# Side-chain swaps in a nanobody against FabG

The target is the 3-oxoacyl-[acyl-carrier-protein] reductase FabG from Pseudomonadota: MSGAQDFVGRVALITGGNGVIGSAVAAALRAEGATVVTADGAAAGSWQEADAASLAVQAVRLDVTDRQAIDGLVQRIAQRLAPVDLLVNVAGVVSFGDAETLAEAEWDRVIDINLKGSFLACQAVIPGMKRLKFGRILNIGSVVGKNAGNARPWIDVAEQQRAGNVAYGVSKAGVHVMTGFLAKELAAHGITVNAIAPGPIATPMTTDFPAQLRSLIPVGRMGTARDIVRAALFLGARDAGFITGEVLDVNGGMFCD

The starting binder is a nanobody (VHH): EVQLVESGGGVVQPGGSLRLSCAASGFTFGDYIMSWVRQAPGKGPEWVSWINPDSTQTFYADSVKGRFTISRDNSKNTLYLQMNSLRPEDTALYYCARDQNIEGLTWTDYSSQGTLVTVSS

Structure prediction before any mutation:
């Protein structure tokens, strides 16, 4: 890790902070000296009543599709700690099923959480970052937003029915495009906006990864949360100000563009 | 240790009903897509139904649509298949499966042993 002070005095907000990627990024930023607020739909904590110590330690409940809740949380952080200067949008859900039969409600749910939720969080932190004349926004995209998900012929038609993820892919492609728009708009204010597009990331519960699927990843393995952490710290660093509008592939060579 | 243990199979007359259960342990059940798969004698496996973690999406093979209902109770770590209006062609070994779905890669990593359903007069 470059410079021991890159993250000292920084205040980060991470959505999806209870997930594998979000919790790993939070831990790494804290180890680098940042104050990190984690928010997650599954968390138990209340941001409305949190003091500075609680915000820095206990994950708070947040529905990323609730604009008033996001705005309120960002204001609470600014009041009790300092304005958010690093946003990491990790919150997201996957979709399943082929395009022909995908329920409209499922499409809407995925788009609202993955795409609108990311935008609302960006929107909430921008005024504070403009006042600081400094900010770092990192959006977690996906390789599926680039390669359309179909990495190999399916084993059978039933697998194809389960493996479809068009709403997820569209939502993540939207996050990639949104990153570029915000990057251009905010550059003059010392704010960078980038995305990380992960390939498959293993969890402790990932087992029996088939050789056929492993062969699609030139590095020869699934990624880990640490692989994403390295990219996040790189793009979030204070001295990374010339990198903006980037959609950084972290996929072991699974997809190159 | 991941375990999937199914129950509820048996012999039933055409038009009858059965309810299959699959008890899960050794993992966070509520995080996974769960499936029912059947295999008739001398045939390959057929994917009957699946359900997403929060039960907001289900899927059924055309052969069972309208007759079978998949459900789950995440508080009890249990997957269910309600089978109504059973036909002789539903005779098969039925098992439950846990699916991984990570960034465009999907595979089944655990399956139960299976319970036999026989539909005959």
């Amino acid at each position: 890790m470059s410079g021991a002070q890159d993250f000292v005095g920084r205040v980060a907000l991470i959505t999806g902070g209870n997930g594998v990627i979000g919790s790993a990024v939070a831990a790494a930023l804290r180890a680098e000296g940042a104050t990190v607020v984690t928010a997650d739909g599954a968390a138990a904590g209340s941001w409305q009543e949190a003091d500075a110590a609680s915000l820095a330690v206990q994950a708070v409940r947040l529905d990323v599709t609730d604009r008033q809740a996001i705005d309120g949380l960002v204001q609470r952080i600014a009041q009790r700690l300092a304005p958010v200067d690093l946003l990491v949008n990790v919150a997201g859900v996957v979709s399943f099923g082929d395009a022909e039969t995908l329920a409209e409600a499922e499409w809407d749910r995925v788009i609202d959480i993955n795409l609108k939720g990311s935008f609302l969080a960006c929107q909430a932190v921008i005024p504070g970052m403009k006042r600081l004349k400094f900010g770092r926004i990192l959006n977690i995209g996906s390789v599926v937003g680039k390669n359309a998900g179909n990495a190999r012929p399916w084993i059978d038609v039933a697998e194809q029915q389960r493996a479809g993820n068009v709403a997820y892919g569209v939502s993540k492609a939207g996050v990639h495009v949104m990153t570029g728009f915000l990057a251009k708009e905010l550059a003059a204010h010392g704010i960078t906006v980038n995305a990380i597009a992960p390939g498959p990331i293993a969890t402790p519960m990932t087992t029996d990864f088939p050789a056929q699927l492993r062969s699609l990843i030139p590095v020869g393995r699934m990624g880990t949360a640490r692989d994403i952490v390295r990219a996040a710290l790189f793009l979030g660093a204070r001295d990374a100000g010339f990198i903006t509008g980037e959609v950084l592939d972290v996929n072991g060579g699974m997809f190159c563009d | 240790e991941v375990q999937l243990v199914e129950s509820g199979g048996g012999v039933v007359q055409p038009g009858g009903s059965l309810r299959l259960s699959c008890a899960a342990s050794g993992f966070t059940f509520g995080d996974y897509i769960m499936s029912w798969v059947r295999q008739a004698p001398g045939k390959g496996p057929e994917w009957v139904s699946w359900i997403n973690p929060d039960s907001t999406q289900t899927f059924y093979a055309d052969s069972v649509k309208g007759r079978f209902t998949i459900s789950r109770d995440n508080s009890k770590n249990t997957l269910y298949l309600q089978m109504n209006s059973l036909r002789p062609e539903d005779t098969a070994l039925y098992y439950c499966a846990r699916d991984q779905n990570i960034e465009g890669l999907t595979w089944t990593d655990y399956s139960s042993q299976g319970t036999l359903v026989t539909v005959s007069s």

Residues are numbered sequentially along each chain, not by an antibody scheme. Every structure and every change in binding described here is computed, not measured.

The site consists largely of FabG loops. On one side, target Phe96 and Arg162 meet nanobody residues including Trp50. On the other, the nanobody's Leu105 and Trp107 lie against a nonpolar surface formed by target Pro200, Phe209 and Leu213, while its Glu103 hydrogen-bonds to target Ser142 and Tyr168. All swaps are made in the nanobody, each on the best design so far, called the working design.

## Asn101Tyr

Asn101Tyr gives a better predicted binder than the start. Asparagine touches only target Phe96, whereas tyrosine also reaches Val94 and hydrogen-bonds to Asn165. A ring with a polar tip seems to suit this mixed surface, even though the binder's Arg98 loses its hydrogen bond to target Thr207 and its Asp99 loses a salt bridge to target Arg162. The swap is kept.

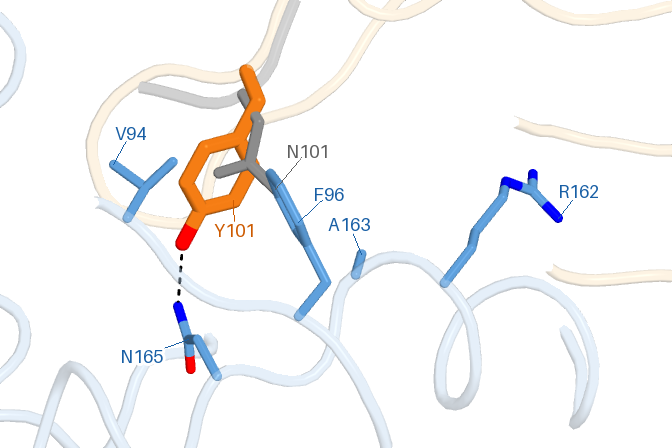
Asn101Tyr beside target Val94, Phe96 and Asn165, with the old side chain gray, the new one orange and target residues blue. These views use one predicted model apiece and draw its polar contacts as dashes; the text goes by what most predictions agree on, which may be fewer bonds.

## Tyr32Asp + Tyr101Arg

With Tyr32Asp + Tyr101Arg, predicted binding is weaker. Aspartate gives up the contact with target Met205, and arginine keeps target Phe96 but loses Val94 and Asn165. Either replacement of a ring by a charge could be responsible, and neither is kept.

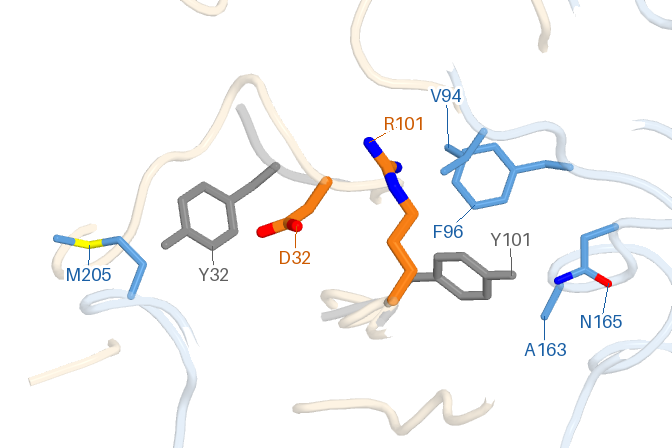
Tyr32Asp + Tyr101Arg with target Val94, Phe96, Asn165 and Met205.

## Asn52Ile

Asn52Ile makes predicted binding stronger. Both side chains touch target Phe96, but a hydrocarbon is probably a better neighbor for that ring than a polar amide. The binder's Arg98 also regains its hydrogen bond to target Thr207. Ile52 joins Tyr101 in the working design.

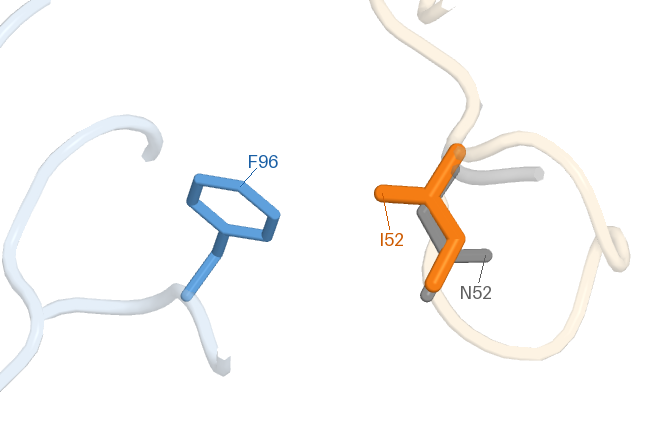
Asn52Ile beside target Phe96.

## Tyr110Ser

The Tyr110Ser design is a much poorer predicted binder and is set aside. It cannot be placed reliably on FabG. Tyr110 has no persistent target contact, so the contacts do not explain the loss; the ring may help support the nanobody's own binding loop.

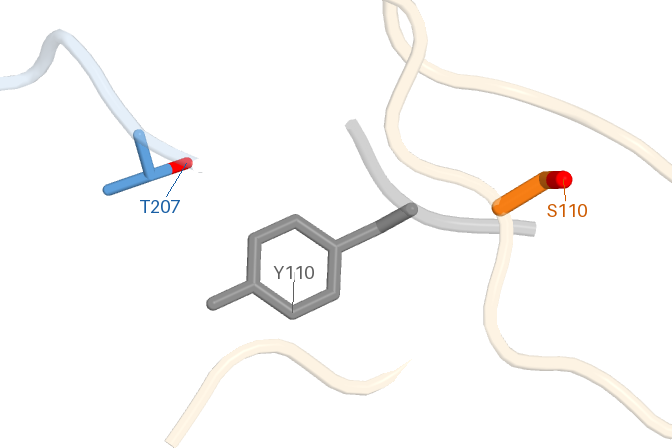
Tyr110Ser, laid onto the earlier design's pose, near target Thr207.

## Glu103Gln + Trp107Gln

Predicted binding is far weaker after Glu103Gln + Trp107Gln, and no dependable complex emerges. In the working design, Glu103 hydrogen-bonds to target Ser142 and Tyr168, while Trp107 spreads across target Phe209, Pro210 and Leu213 and bonds to the backbone of Thr207 and Asp208. Losing the charge, the large ring or both may account for the result. The pair is dropped.

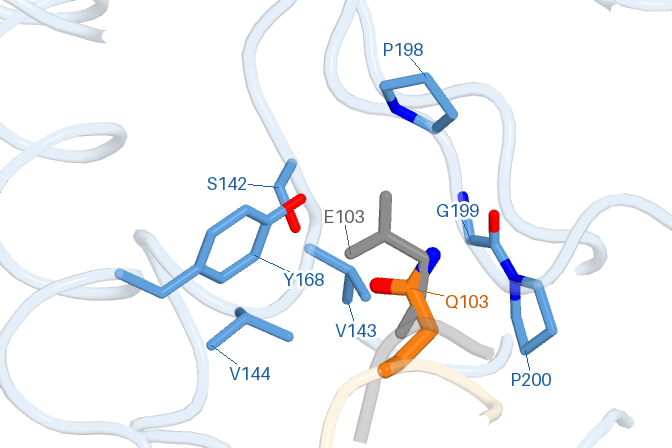
Glu103Gln, laid onto the earlier design's pose, with target Ser142, Tyr168 and Pro200.

## Phe59Tyr

Phe59Tyr yields a poorer predicted binder. Phenylalanine rests against target Phe96, Gly97 and Arg162, whereas tyrosine contacts and hydrogen-bonds to Gln161 instead. The binder's Trp47 also loses target Ala158. The new bond apparently does not repay the lost packing, so Phe59 stays.

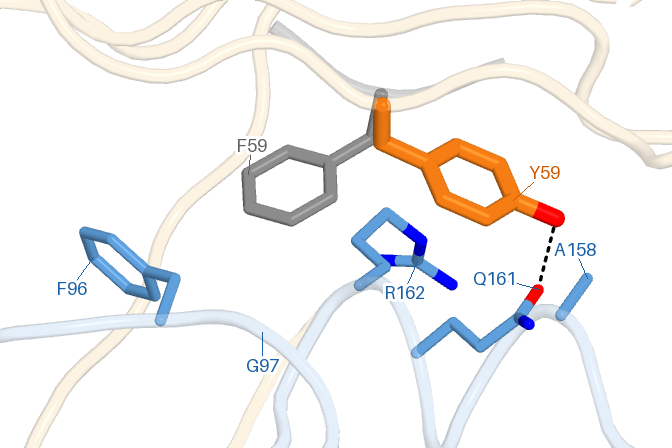
Phe59Tyr among target Phe96, Gly97, Gln161 and Arg162.

## Gly104Glu

With Gly104Glu, predicted binding is much weaker. Glycine only grazes the target. Glutamate hydrogen-bonds to target Asn147 and the Asn150 backbone and touches Met254, but the binder's Tyr32 and Tyr101 lose their hydrogen bonds to FabG. A side chain here may push the loop out of place, and glycine is retained.

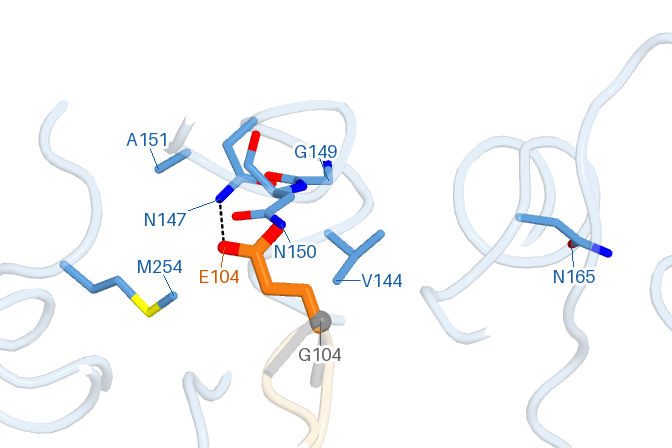
Gly104Glu with target Asn147, Gly149, Asn150 and Met254.

## Phe59Gln + Glu103Gln

Phe59Gln + Glu103Gln produces a far poorer predicted binder, whose position on FabG is uncertain. It lacks both the ring beside target Phe96 and the charge beside target Ser142 and Tyr168. Glu103Gln again falls under suspicion, but its effect cannot be separated from its partner's. The working design is unchanged.

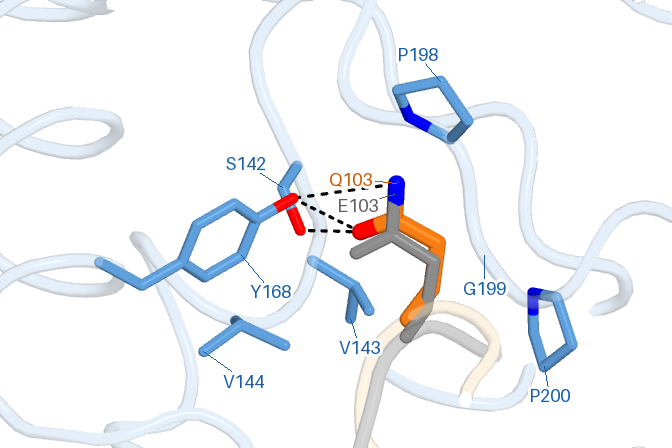
Glu103Gln near target Ser142, Tyr168, Gly199 and Pro200.

## Tyr101Asn

The reversion Tyr101Asn leaves predicted binding weaker. Asparagine still meets target Phe96 but reaches neither Val94 nor Asn165. Tyrosine's advantage thus holds with Ile52 present, and it stays.

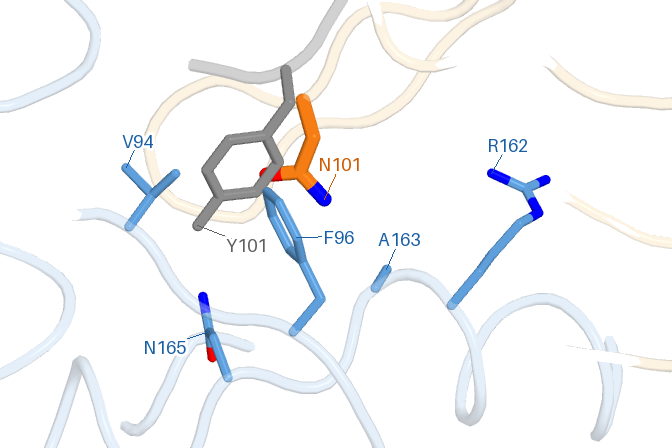
Tyr101Asn beside target Val94, Phe96 and Asn165.

## Phe27Tyr + Gln57Phe

Phe27Tyr + Gln57Phe gives a better predicted binder. Gln57 touches target Phe96 and Glu106 and bonds to the Phe96 backbone; Phe57 instead lies against Phe96, Gly97 and Arg162. Position 27 goes from brushing target Met205 to no lasting contact, while the binder's Asp31 picks up Met205. The new ring at 57 is the more obvious explanation, but neither swap is tested alone. Both enter the working design.

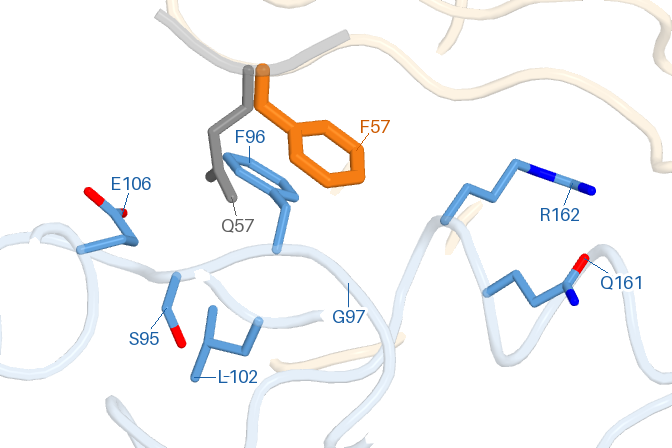
Gln57Phe with target Phe96, Gly97, Glu106 and Arg162.

## Tyr32Asp

On its own, Tyr32Asp makes predicted binding much weaker. Tyrosine leans on target Met205 and hydrogen-bonds to its backbone, and the short, charged aspartate does neither. The binder's Trp50 and Phe57 also lose target Phe96, suggesting a shift across the interface. Tyr32 is retained.

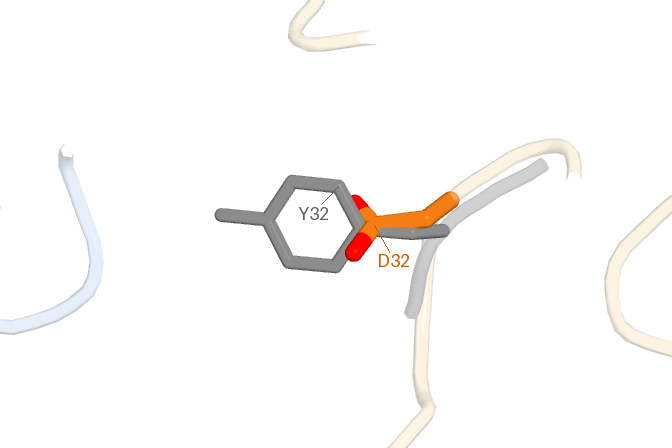
Tyr32Asp, with the old binder laid onto the new pose and no target residue close enough to be drawn.

## Tyr101Lys

The Tyr101Lys design is a far poorer predicted binder. Lysine keeps contact with target Phe96 and Ala163, trading tyrosine's hydrogen bonds to Ala163 and Asn165 for bonds to the backbone of Ser95, Arg162 and Gly164. Meanwhile, the binder's Asp31 and Tyr32 lose their packing against target Met205, and its Phe57 leaves target Phe96. A flexible cation seems a poor substitute for the ring, so the swap is discarded.

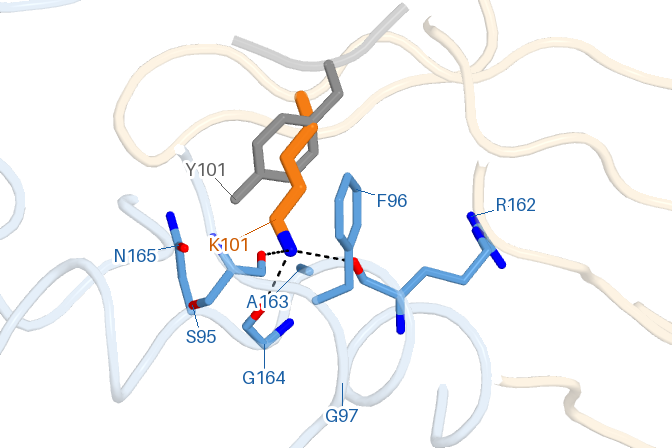
Tyr101Lys among target Ser95, Phe96, Arg162, Gly164 and Asn165.

## Ile33Thr + Arg98Ser

Predicted binding is far weaker with Ile33Thr + Arg98Ser, and the modelled complex is too uncertain to interpret. Before the swaps, Ile33 touches target Phe96 and Arg98 hydrogen-bonds to target Thr207. The smaller replacements may compromise either interaction, and neither is carried forward.

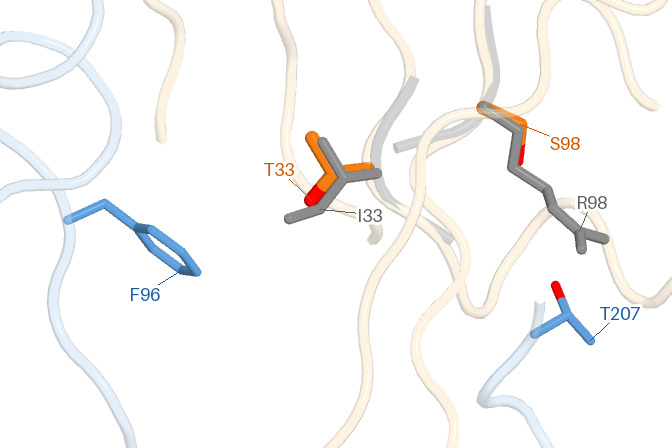
Ile33Thr + Arg98Ser, laid onto the earlier design's pose, with target Phe96 and Thr207.

## Gly104Leu

Gly104Leu results in a much poorer predicted binder and is not kept. Where glycine makes only glancing contact, leucine presses against target Val144, Gly149 and Met254, but the binder's Phe57 and Phe59 lose target Arg162. Since charged and nonpolar replacements both fare badly, the position probably depends on glycine's small size or backbone freedom.

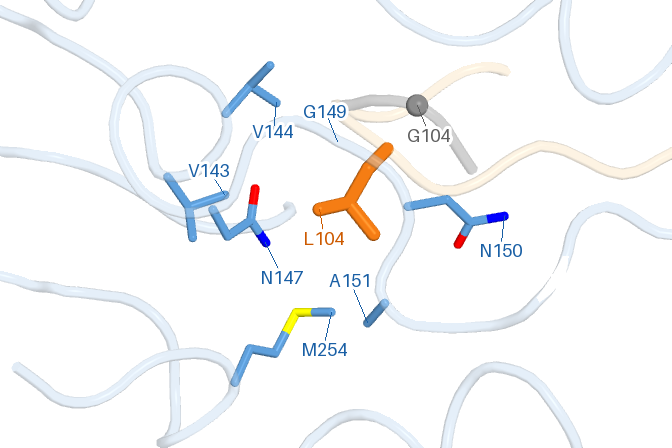
Gly104Leu with target Val144, Gly149 and Met254.

## Trp50Val + Trp107Tyr

After Trp50Val + Trp107Tyr, predicted binding is much weaker. Valine loses target Phe96 and scarcely reaches Arg162. Tyrosine keeps target Pro210 and Leu213 but gives up tryptophan's contacts from Thr206 to Phe209, including the backbone hydrogen bonds. Both sides of the interface lose coverage at once, so the blame cannot be divided. The tryptophans stay.

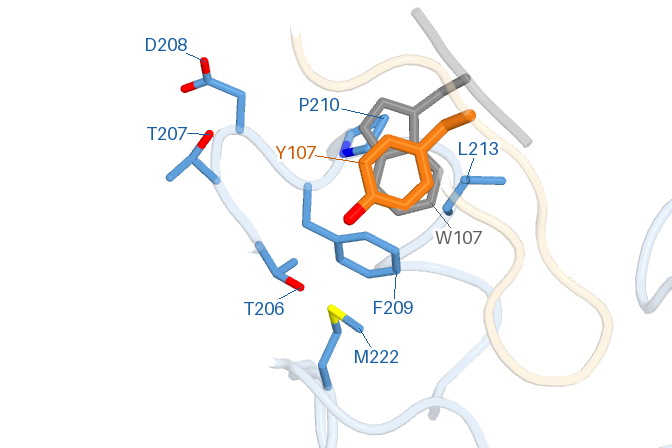
Trp107Tyr beside target Thr207, Asp208, Phe209, Pro210 and Leu213.

## Phe27Tyr + Asn52Ile + Gln57Phe + Asn101Tyr

The best design overall carries these swaps: EVQLVESGGGVVQPGGSLRLSCAASGYTFGDYIMSWVRQAPGKGPEWVSWIIPDSTFTFYADSVKGRFTISRDNSKNTLYLQMNSLRPEDTALYYCARDQYIEGLTWTDYSSQGTLVTVSS

It is a far better predicted binder than the start, and its interface is modelled with moderate confidence.

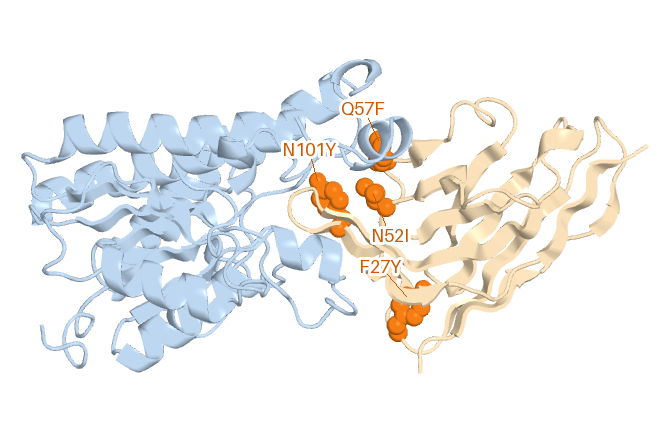
The final complex, with FabG pale blue, the nanobody pale orange and the side chains that differ from the start as orange spheres.

## What FabG wants from a binder

Around target Phe96 and Arg162, the predictions favor nonpolar and aromatic side chains, supplied by the binder's Ile33, Trp47, Trp50, Ile52, Phe57 and Phe59. At binder position 101 they favor tyrosine, which both covers target Phe96 and bonds to Asn165.

Along the target stretch from Pro200 to Leu213, the favored design places Tyr32 against Met205, uses Ile102, Leu105 and Trp107 for packing, and bonds to Thr207 through its Arg98 and Asp109. Its Glu103 pairs with the hydroxyls of target Ser142 and Tyr168. Single swaps support the choices at binder positions 32, 52, 59 and 101; the others rest on paired swaps or modelled contacts alone.

The predictions also favor keeping the binder's Gly104 and Tyr110, although they make little or no target contact. They argue against bulk at 104, a charge in place of the ring at 32 or 101, a hydroxyl at 59, and shrinking Trp50 and Trp107 together. An added hydrogen bond is not enough to expect stronger binding when it displaces packing that is already there.